Side-chain replacements in a minibinder against a bacterial DUF2249 protein

An exposed phenylalanine, flanked by prolines and methionines, marks the site examined here on a bacterial DUF2249 domain-containing protein. Beside this nonpolar patch, another target helix presents a histidine, two alanines and an aspartate. The binder was a helical miniprotein of 69 residues. All structures and outcomes were computed, not measured, with each effect judged by comparing predicted interfaces.

Target sequence: MIQTNAIKVIDGRGLEPPEPFMLMMEALNGSCPGEATLLLLLREPFPLYHALDAGGFAYQTRHAADGTVEILGWRSPE

Starting binder sequence: SEEELAWIEIYQLFAAMSPGERAEASRENPVIGEIFRLWTKAQTADGEELERIDAELVRLVRILKRQLQ

Computed backbone of the complex, before any changes:
């Protein structure tokens, strides 16, 4: 059985708090292992990391050249 | 940490309500209103400001939990 890796993209750069937080958590809580969610913001979302850690999600943050902050999140294997 | 738990608990409370339900709950219970206000403000905070807001959120969640018991 071939496993398909899906990436859901949430563009939060035009959204007001707490909408980006809510959408990211909804997507991650509904995801399966191997599925990832990419959140796009204009500022690093330090408080989001509290919830990701508490919820058992792993993440990687990257700062793109255009100023976009990219947060890729997925279920922690543990 | 207690801060991490508070953040997920507030998220769950927020997510369980529609916008209209959140407005009503905030009006009926000032503790809920303050939690939502500070939680929203914290989304763009960092440094010492975030530390202060985190401490307040933990305190308010404790108060809310006592009200619900």
């Amino acid at each position: 059985m071939i496993q398909t890796n899906a990436i859901k993209v949430i563009d939060g750069r035009g959204l007001e708090p707490p909408e980006p937080f809510m959408l990211m958590m909804e997507a991650l809580n509904g995801s399966c292992p191997g599925e990832a969610t990419l959140l796009l913001l204009l500022r690093e979302p330090f408080p989001l990391y509290h919830a990701l850690d508490a919820g058992g999600f792993a993440y990687q943050t990257r700062h793109a050249a255009d100023g976009t902050v990219e947060i890729l999140g997925w279920r922690s294997p543990e | 940490s207690e801060e991490e738990l508070a953040w997920i608990e507030i998220y769950q409370l927020f997510a369980a309500m529609s916008p209209g339900e959140r407005a009503e709950a905030s009006r009926e219970n000032p503790v809920i209103g303050e939690i939502f206000r500070l939680w929203t403000k914290a989304q763009t905070a960092d440094g010492e400001e975030l530390e202060r807001i985190d401490a307040e959120l933990v305190r308010l969640v404790r108060i809310l939990k006592r009200q619900l018991q």

The starting binder faced the target mainly with its first and third helices. Each round altered the reference, meaning the best design up to that point, and replacements were carried forward only when the variant outranked it.

Round 1 tried L50V in the binder's fourth helix, and the variant was predicted to bind worse. Leu50 had rested against the target's Pro47, whereas the valine variant could not be placed on the target with confidence. Valine is shorter and less suited to a helix, so lost reach or a less stable helix may have been responsible. The starting design remained the reference.

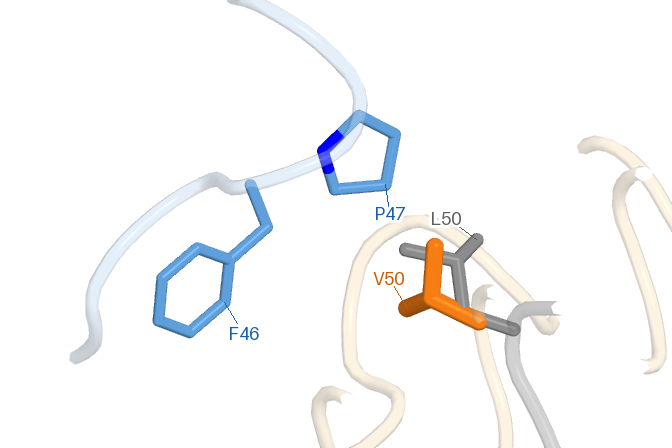
L50V near the target's Phe46 and Pro47, with the old side chain in gray, the new one in orange and target residues in blue. These views use one predicted model apiece and draw its polar contacts as dashes; the text counts only contacts that most of the models share.

Round 2 made L50K at the same position and brought a large predicted loss. No reliable pose emerged to show what became of the contact with the target's Pro47. Lysine has ample length, but its charge was probably unwelcome where leucine had met a nonpolar ring. Leu50 stayed.

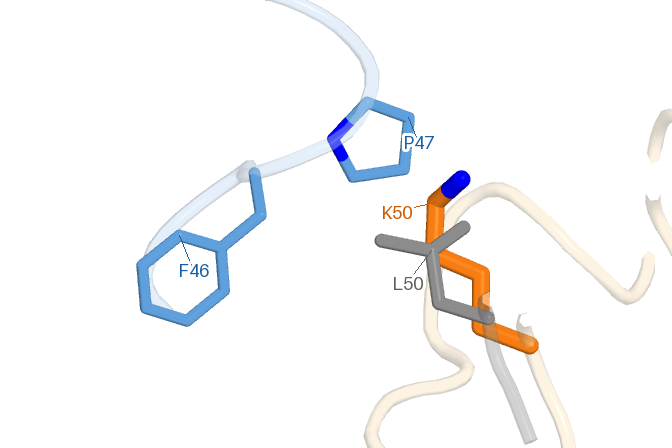
L50K beside the target's Phe46 and Pro47.

Round 3 combined E4D and W7H in the first helix, giving a far better predicted binder. Glu4 had lain against the target's His50, and the shorter Asp4 kept that contact while adding a hydrogen bond to it, although it too sat near the like charge of the target's Asp53. Trp7 had covered the target's Phe21, Pro47 and His50, and the smaller His7 retained Pro47 and His50. Elsewhere, the binder's Leu50 shifted from the target's Pro47 to Phe46, and the binder's Asp54 lost its hydrogen bond to His50.

The two more compact side chains may have let the first helix settle more comfortably around the target's histidine, but neither could be credited alone. Both were carried forward in the new reference.

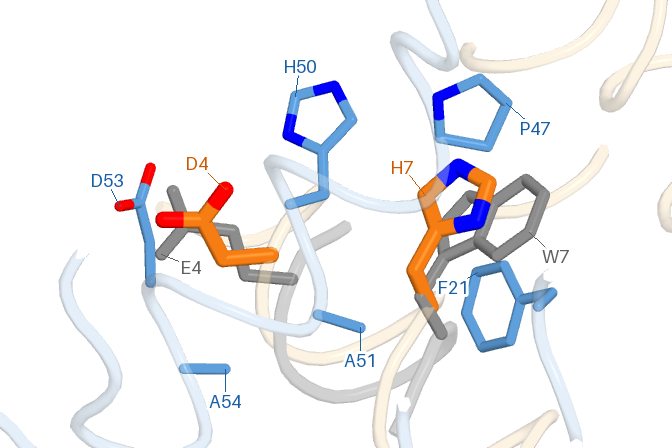
E4D and W7H among the target's Phe21, Pro47, His50, Ala51, Asp53 and Ala54.

In round 4, W39F in the third helix was predicted to bind far worse. Trp39 had leaned on the target's Pro18 and Phe21, and with phenylalanine the binder's placement became uncertain. Proline rings pack well against broad aromatic faces, and the smaller ring probably covered too little of this patch. Tryptophan was retained.

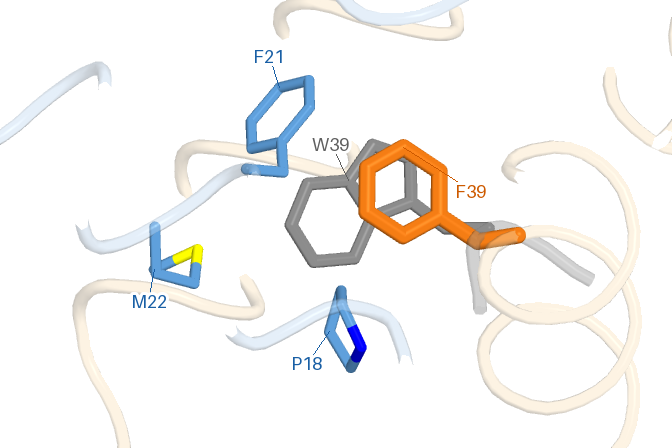
W39F with the target's Pro18, Phe21 and Met22.

Round 5 introduced Y11N in the first helix, and the predicted loss was large. Tyr11 had spread its ring over the target's Phe21, Met22 and Met25 and formed a hydrogen bond to Asn29. The variant had no dependable pose and was set aside. Asparagine can form hydrogen bonds too, but it is short and polar, and presumably could not supply the nonpolar surface.

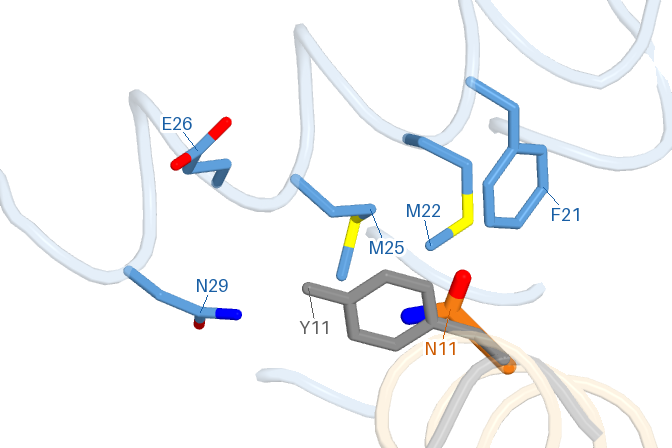
Y11N, laid onto the earlier design's pose, with the target's Phe21, Met22, Met25 and Asn29.

Round 6 paired E3D with F14V, both in the first helix, and produced a much poorer predicted binder. In the reference, Glu3 touched the target's His50, while Phe14 lay over Pro18 and Met22. The new contacts could not be established. Trading a large ring for valine plausibly uncovered part of the nonpolar patch, though shortening residue 3 may also have mattered. Neither replacement was kept.

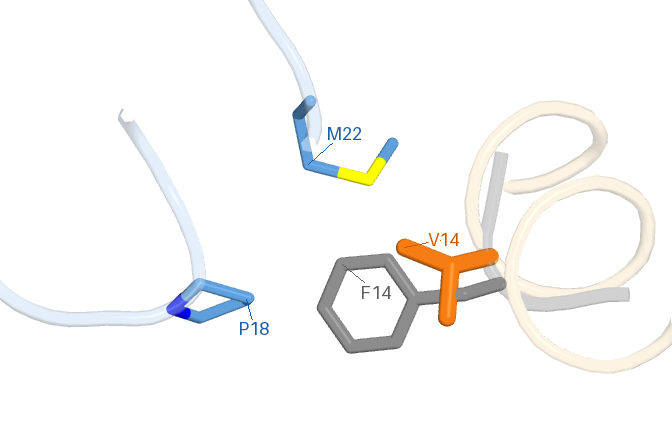
F14V next to the target's Pro18 and Met22.

With A15M in round 7, the binder was predicted to bind much worse. Ala15, in the first helix, had only grazed the target's Met22. A longer side chain might have added packing, but the complex was no longer modelled with confidence, which suggested that there was little room for methionine here. Alanine remained.

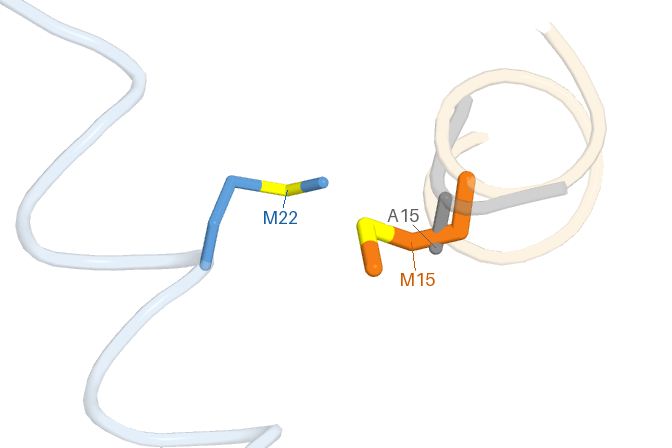
A15M beside the target's Met22.

Round 8 brought together Y11D and L50F, for a large predicted loss. Tyr11 had covered the target's Phe21, Met22 and Met25, and Leu50 now met Phe46. The variant gave no trustworthy arrangement and was dropped. A carboxylate against that nonpolar surface would be costly, in keeping with the asparagine result, but the effect of the bulkier residue at position 50 could not be separated.

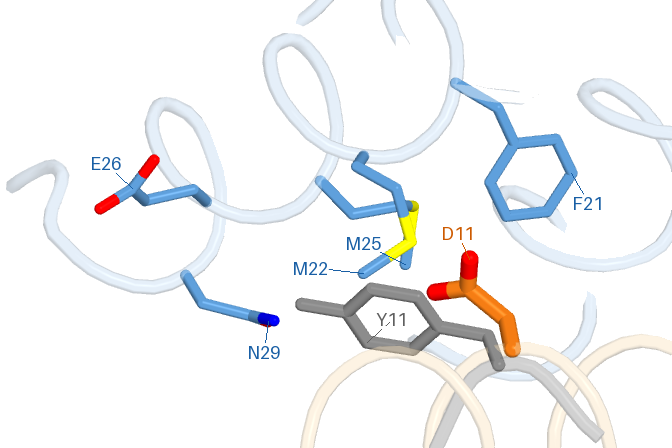
Y11D, superimposed on the earlier design's pose, with the target's Phe21, Met22, Met25 and Asn29.

Round 9 tested W39F with T44E, both in the third helix, and the pair was predicted to bind far worse. Trp39 had contacted the target's Pro18 and Phe21, and Thr44 had lain against Arg43. Glutamate could in principle pair with that arginine, but there was no reliable pose in which to look for a salt bridge. Since W39F alone had already caused a large predicted loss, the round showed only that T44E did not rescue it. The reference stood.

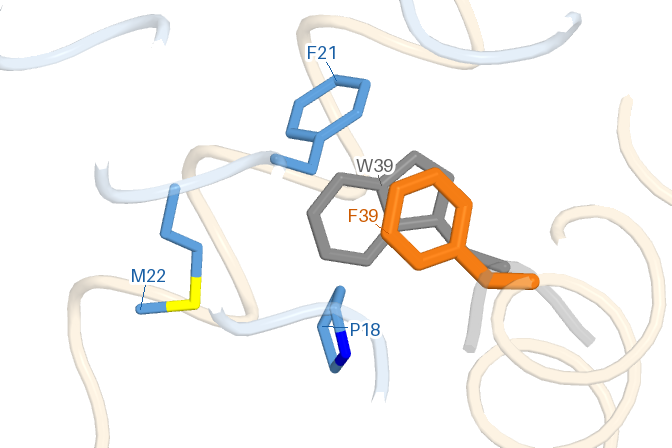
W39F against the target's Pro18, Phe21 and Met22.

In round 10, D4H made a far poorer predicted binder. Asp4 had both touched and hydrogen-bonded to the target's His50, and the histidine variant could not be positioned with any certainty. Removing the negative charge near the target's Asp53 was evidently not enough to help. A short hydrogen-bond acceptor seemed to suit His50 better than another ring did, and Asp4 was kept.

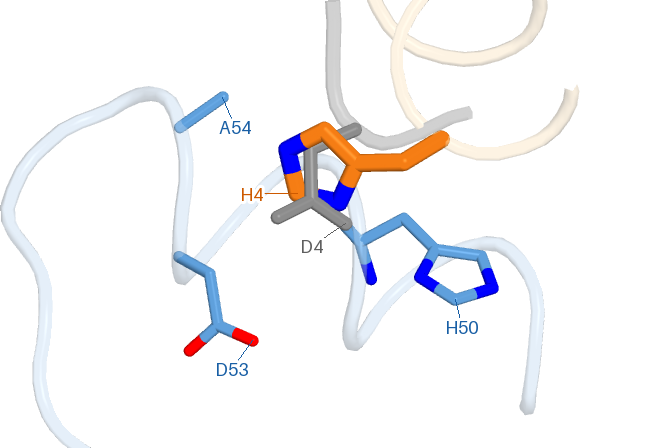
D4H near the target's His50, Asp53 and Ala54.

Round 11 joined Y11L to Q43V, and a large predicted loss followed. Tyr11 had sat on the target's Phe21, Met22 and Met25, while Gln43 in the third helix had stretched along Pro17, Pro18 and Phe21. The variant's contacts were unresolved. Both new residues were nonpolar, so hydrophobicity alone appeared insufficient without the reach and shape of the originals, although the loss could not be assigned to either one. Both were discarded.

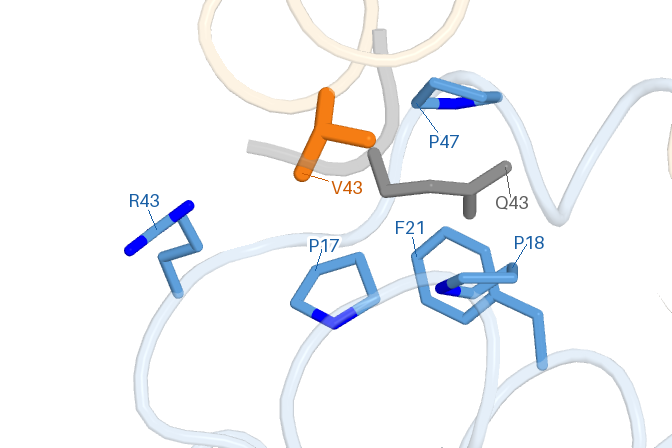
Q43V among the target's Pro17, Pro18, Phe21, Arg43 and Pro47.

Round 12 reversed a charge near the start of the first helix with E3K, and the predicted gain was large. Lys3 lay against the target's His50 just as Glu3 had, so the contacts did not explain the result. One possibility is electrostatic: the binder's Asp4 and the target's Asp53 already made this region acidic, and a positive residue may have eased the repulsion without forming a salt bridge. The variant became the reference.

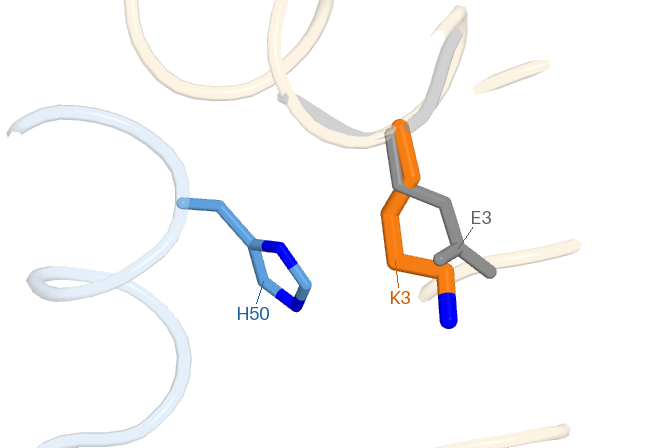
E3K beside the target's His50.

Round 13 made I8L in the first helix, and the variant was predicted to bind better. Leu8 met the target's Ala51 and Ala54, as Ile8 had in the reference, and the binder's neighbouring His7 gained a contact with Ala51. Leucine branches farther from the backbone and favors helices, which may have allowed a closer fit over these small side chains. Leu8 was carried forward.

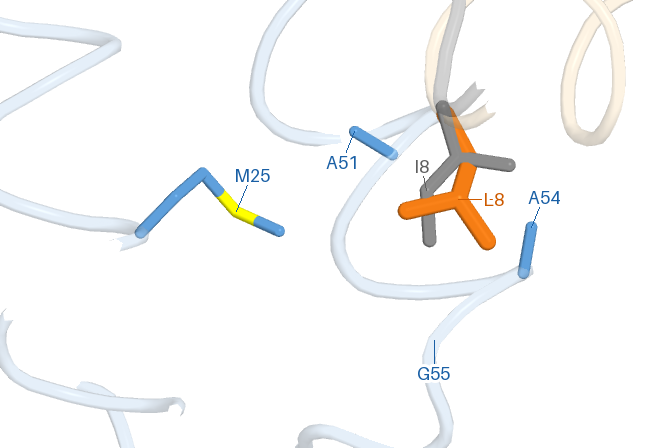
I8L with the target's Met25, Ala51, Ala54 and Gly55.

In round 14, H7V gave a poorer predicted binder. His7 had touched the target's Pro47, His50 and Ala51. Val7 kept His50 and reached Phe21 but gave up Pro47 and Ala51. The starting tryptophan had also reached Phe21, so a snug fit along the helix bearing His50 seemed more valuable at this position than contact with the phenylalanine. His7 stayed.

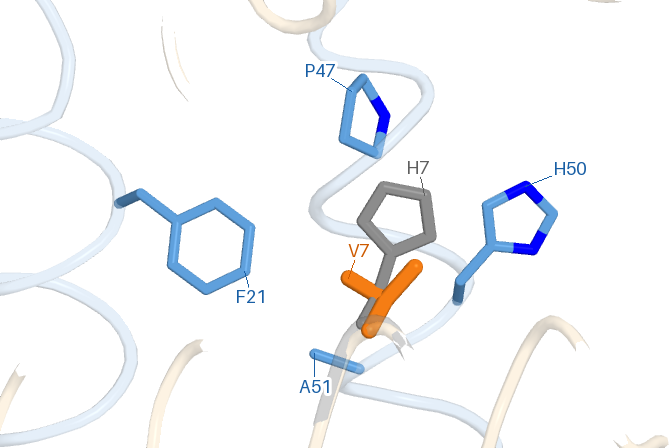
H7V among the target's Phe21, Pro47, His50 and Ala51.

Round 15 combined H7R with R22M in the binder's second helix, and the result was predicted to bind far worse. His7 had fitted against the target's Pro47, His50 and Ala51, whereas the binder's Arg22 had only brushed the target's Met22. No convincing pose was obtained. A long, charged arginine at the closely packed position 7 was the likelier cause, though it was not tested alone. The reference was unchanged.

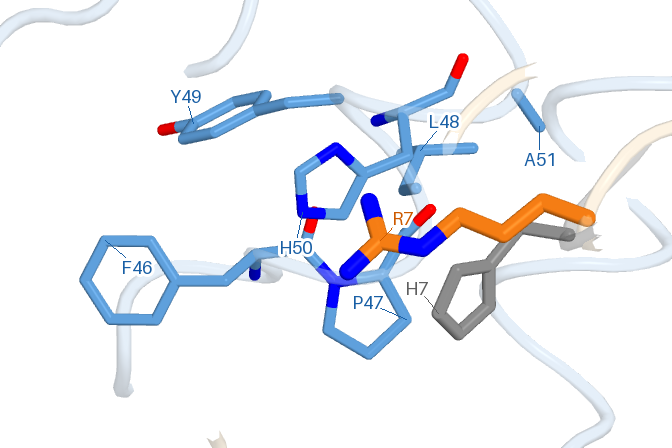
H7R, laid onto the earlier design's pose, with the target's Phe46, Pro47, His50 and Ala51.

Round 16 tried Y11H and led to a large predicted loss. In this reference Tyr11 still covered the target's Phe21, Met22 and Met25, but no longer hydrogen-bonded to Asn29. The histidine variant could not be reliably placed and was not kept. Its ring, although aromatic, was probably too small and polar for this surface.

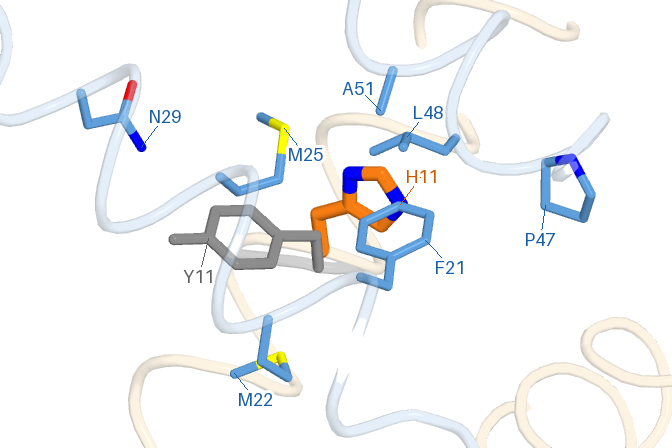
Y11H, overlaid on the earlier design's pose, with the target's Phe21, Met22, Met25 and Asn29.

Round 17 put L5H and L8R into the first helix, and the variant was predicted to bind worse. Position 5 made only glancing contact with the target's Ala54 before and after. Arg8 kept the target's Ala51 and Ala54 and extended to Gly55, but the binder's His7 lost its contact with Ala51. Arginine may have disturbed the close fit by bringing bulk and charge to a shallow nonpolar surface, although His5 could have contributed. Neither was adopted.

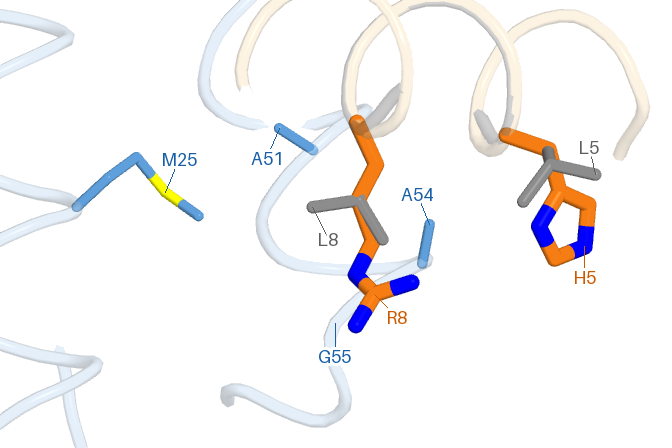
L5H and L8R near the target's Met25, Ala51, Ala54 and Gly55.

In round 18, Y11F left predicted binding about the same. Phe11 covered the target's Phe21, Met22 and Met25 just as tyrosine had. The hydroxyl therefore appeared dispensable, and the six-membered ring was the likely source of this position's value, consistent with the predicted losses for asparagine and histidine. The reference kept Tyr11.

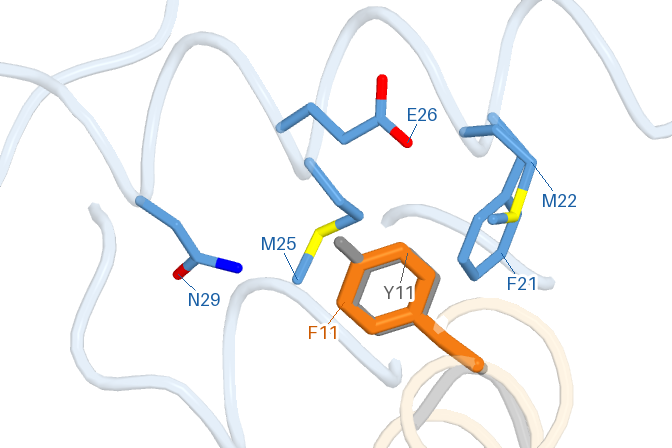
Y11F with the target's Phe21, Met22, Met25, Glu26 and Asn29.

The best design overall was the reference from round 13, which carried E3K, E4D, W7H and I8L. It was predicted to bind far better than the start, and its interface was modelled with confidence.

Final binder sequence: SEKDLAHLEIYQLFAAMSPGERAEASRENPVIGEIFRLWTKAQTADGEELERIDAELVRLVRILKRQLQ

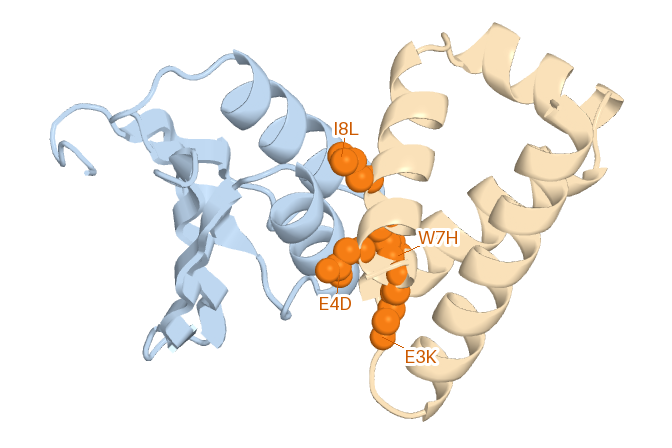
The whole final complex, with the target in pale blue, the binder in pale orange and the side chains that differ from the start as orange spheres.

The predictions favored broad aromatic cover over the target's Pro18, Phe21, Met22 and Met25. On the binder, that meant tyrosine or phenylalanine at position 11 and tryptophan at 39. The binder's Phe14 and Gln43 shared this patch, although they were changed only alongside other residues, so their individual importance was less certain. Around the edge, the binder's Thr40, Thr44 and Asp46 met the target's Pro17, Arg43 and Phe46, respectively, and leucine was the preferred residue among those tried at position 50.

Along the target helix bearing His50, the predictions favored a close fit from the binder's first helix: lysine rather than glutamate at position 3, a short hydrogen-bonding aspartate at 4, a compact histidine ring at 7, and leucine at 8 over the target's alanines. They disfavored small or polar replacements at binder position 11, a smaller ring at 39, histidine at 4, valine at 7, methionine at 15, and valine or lysine at 50. Arginine at 7 or 8 also accompanied predicted losses, though only in paired replacements.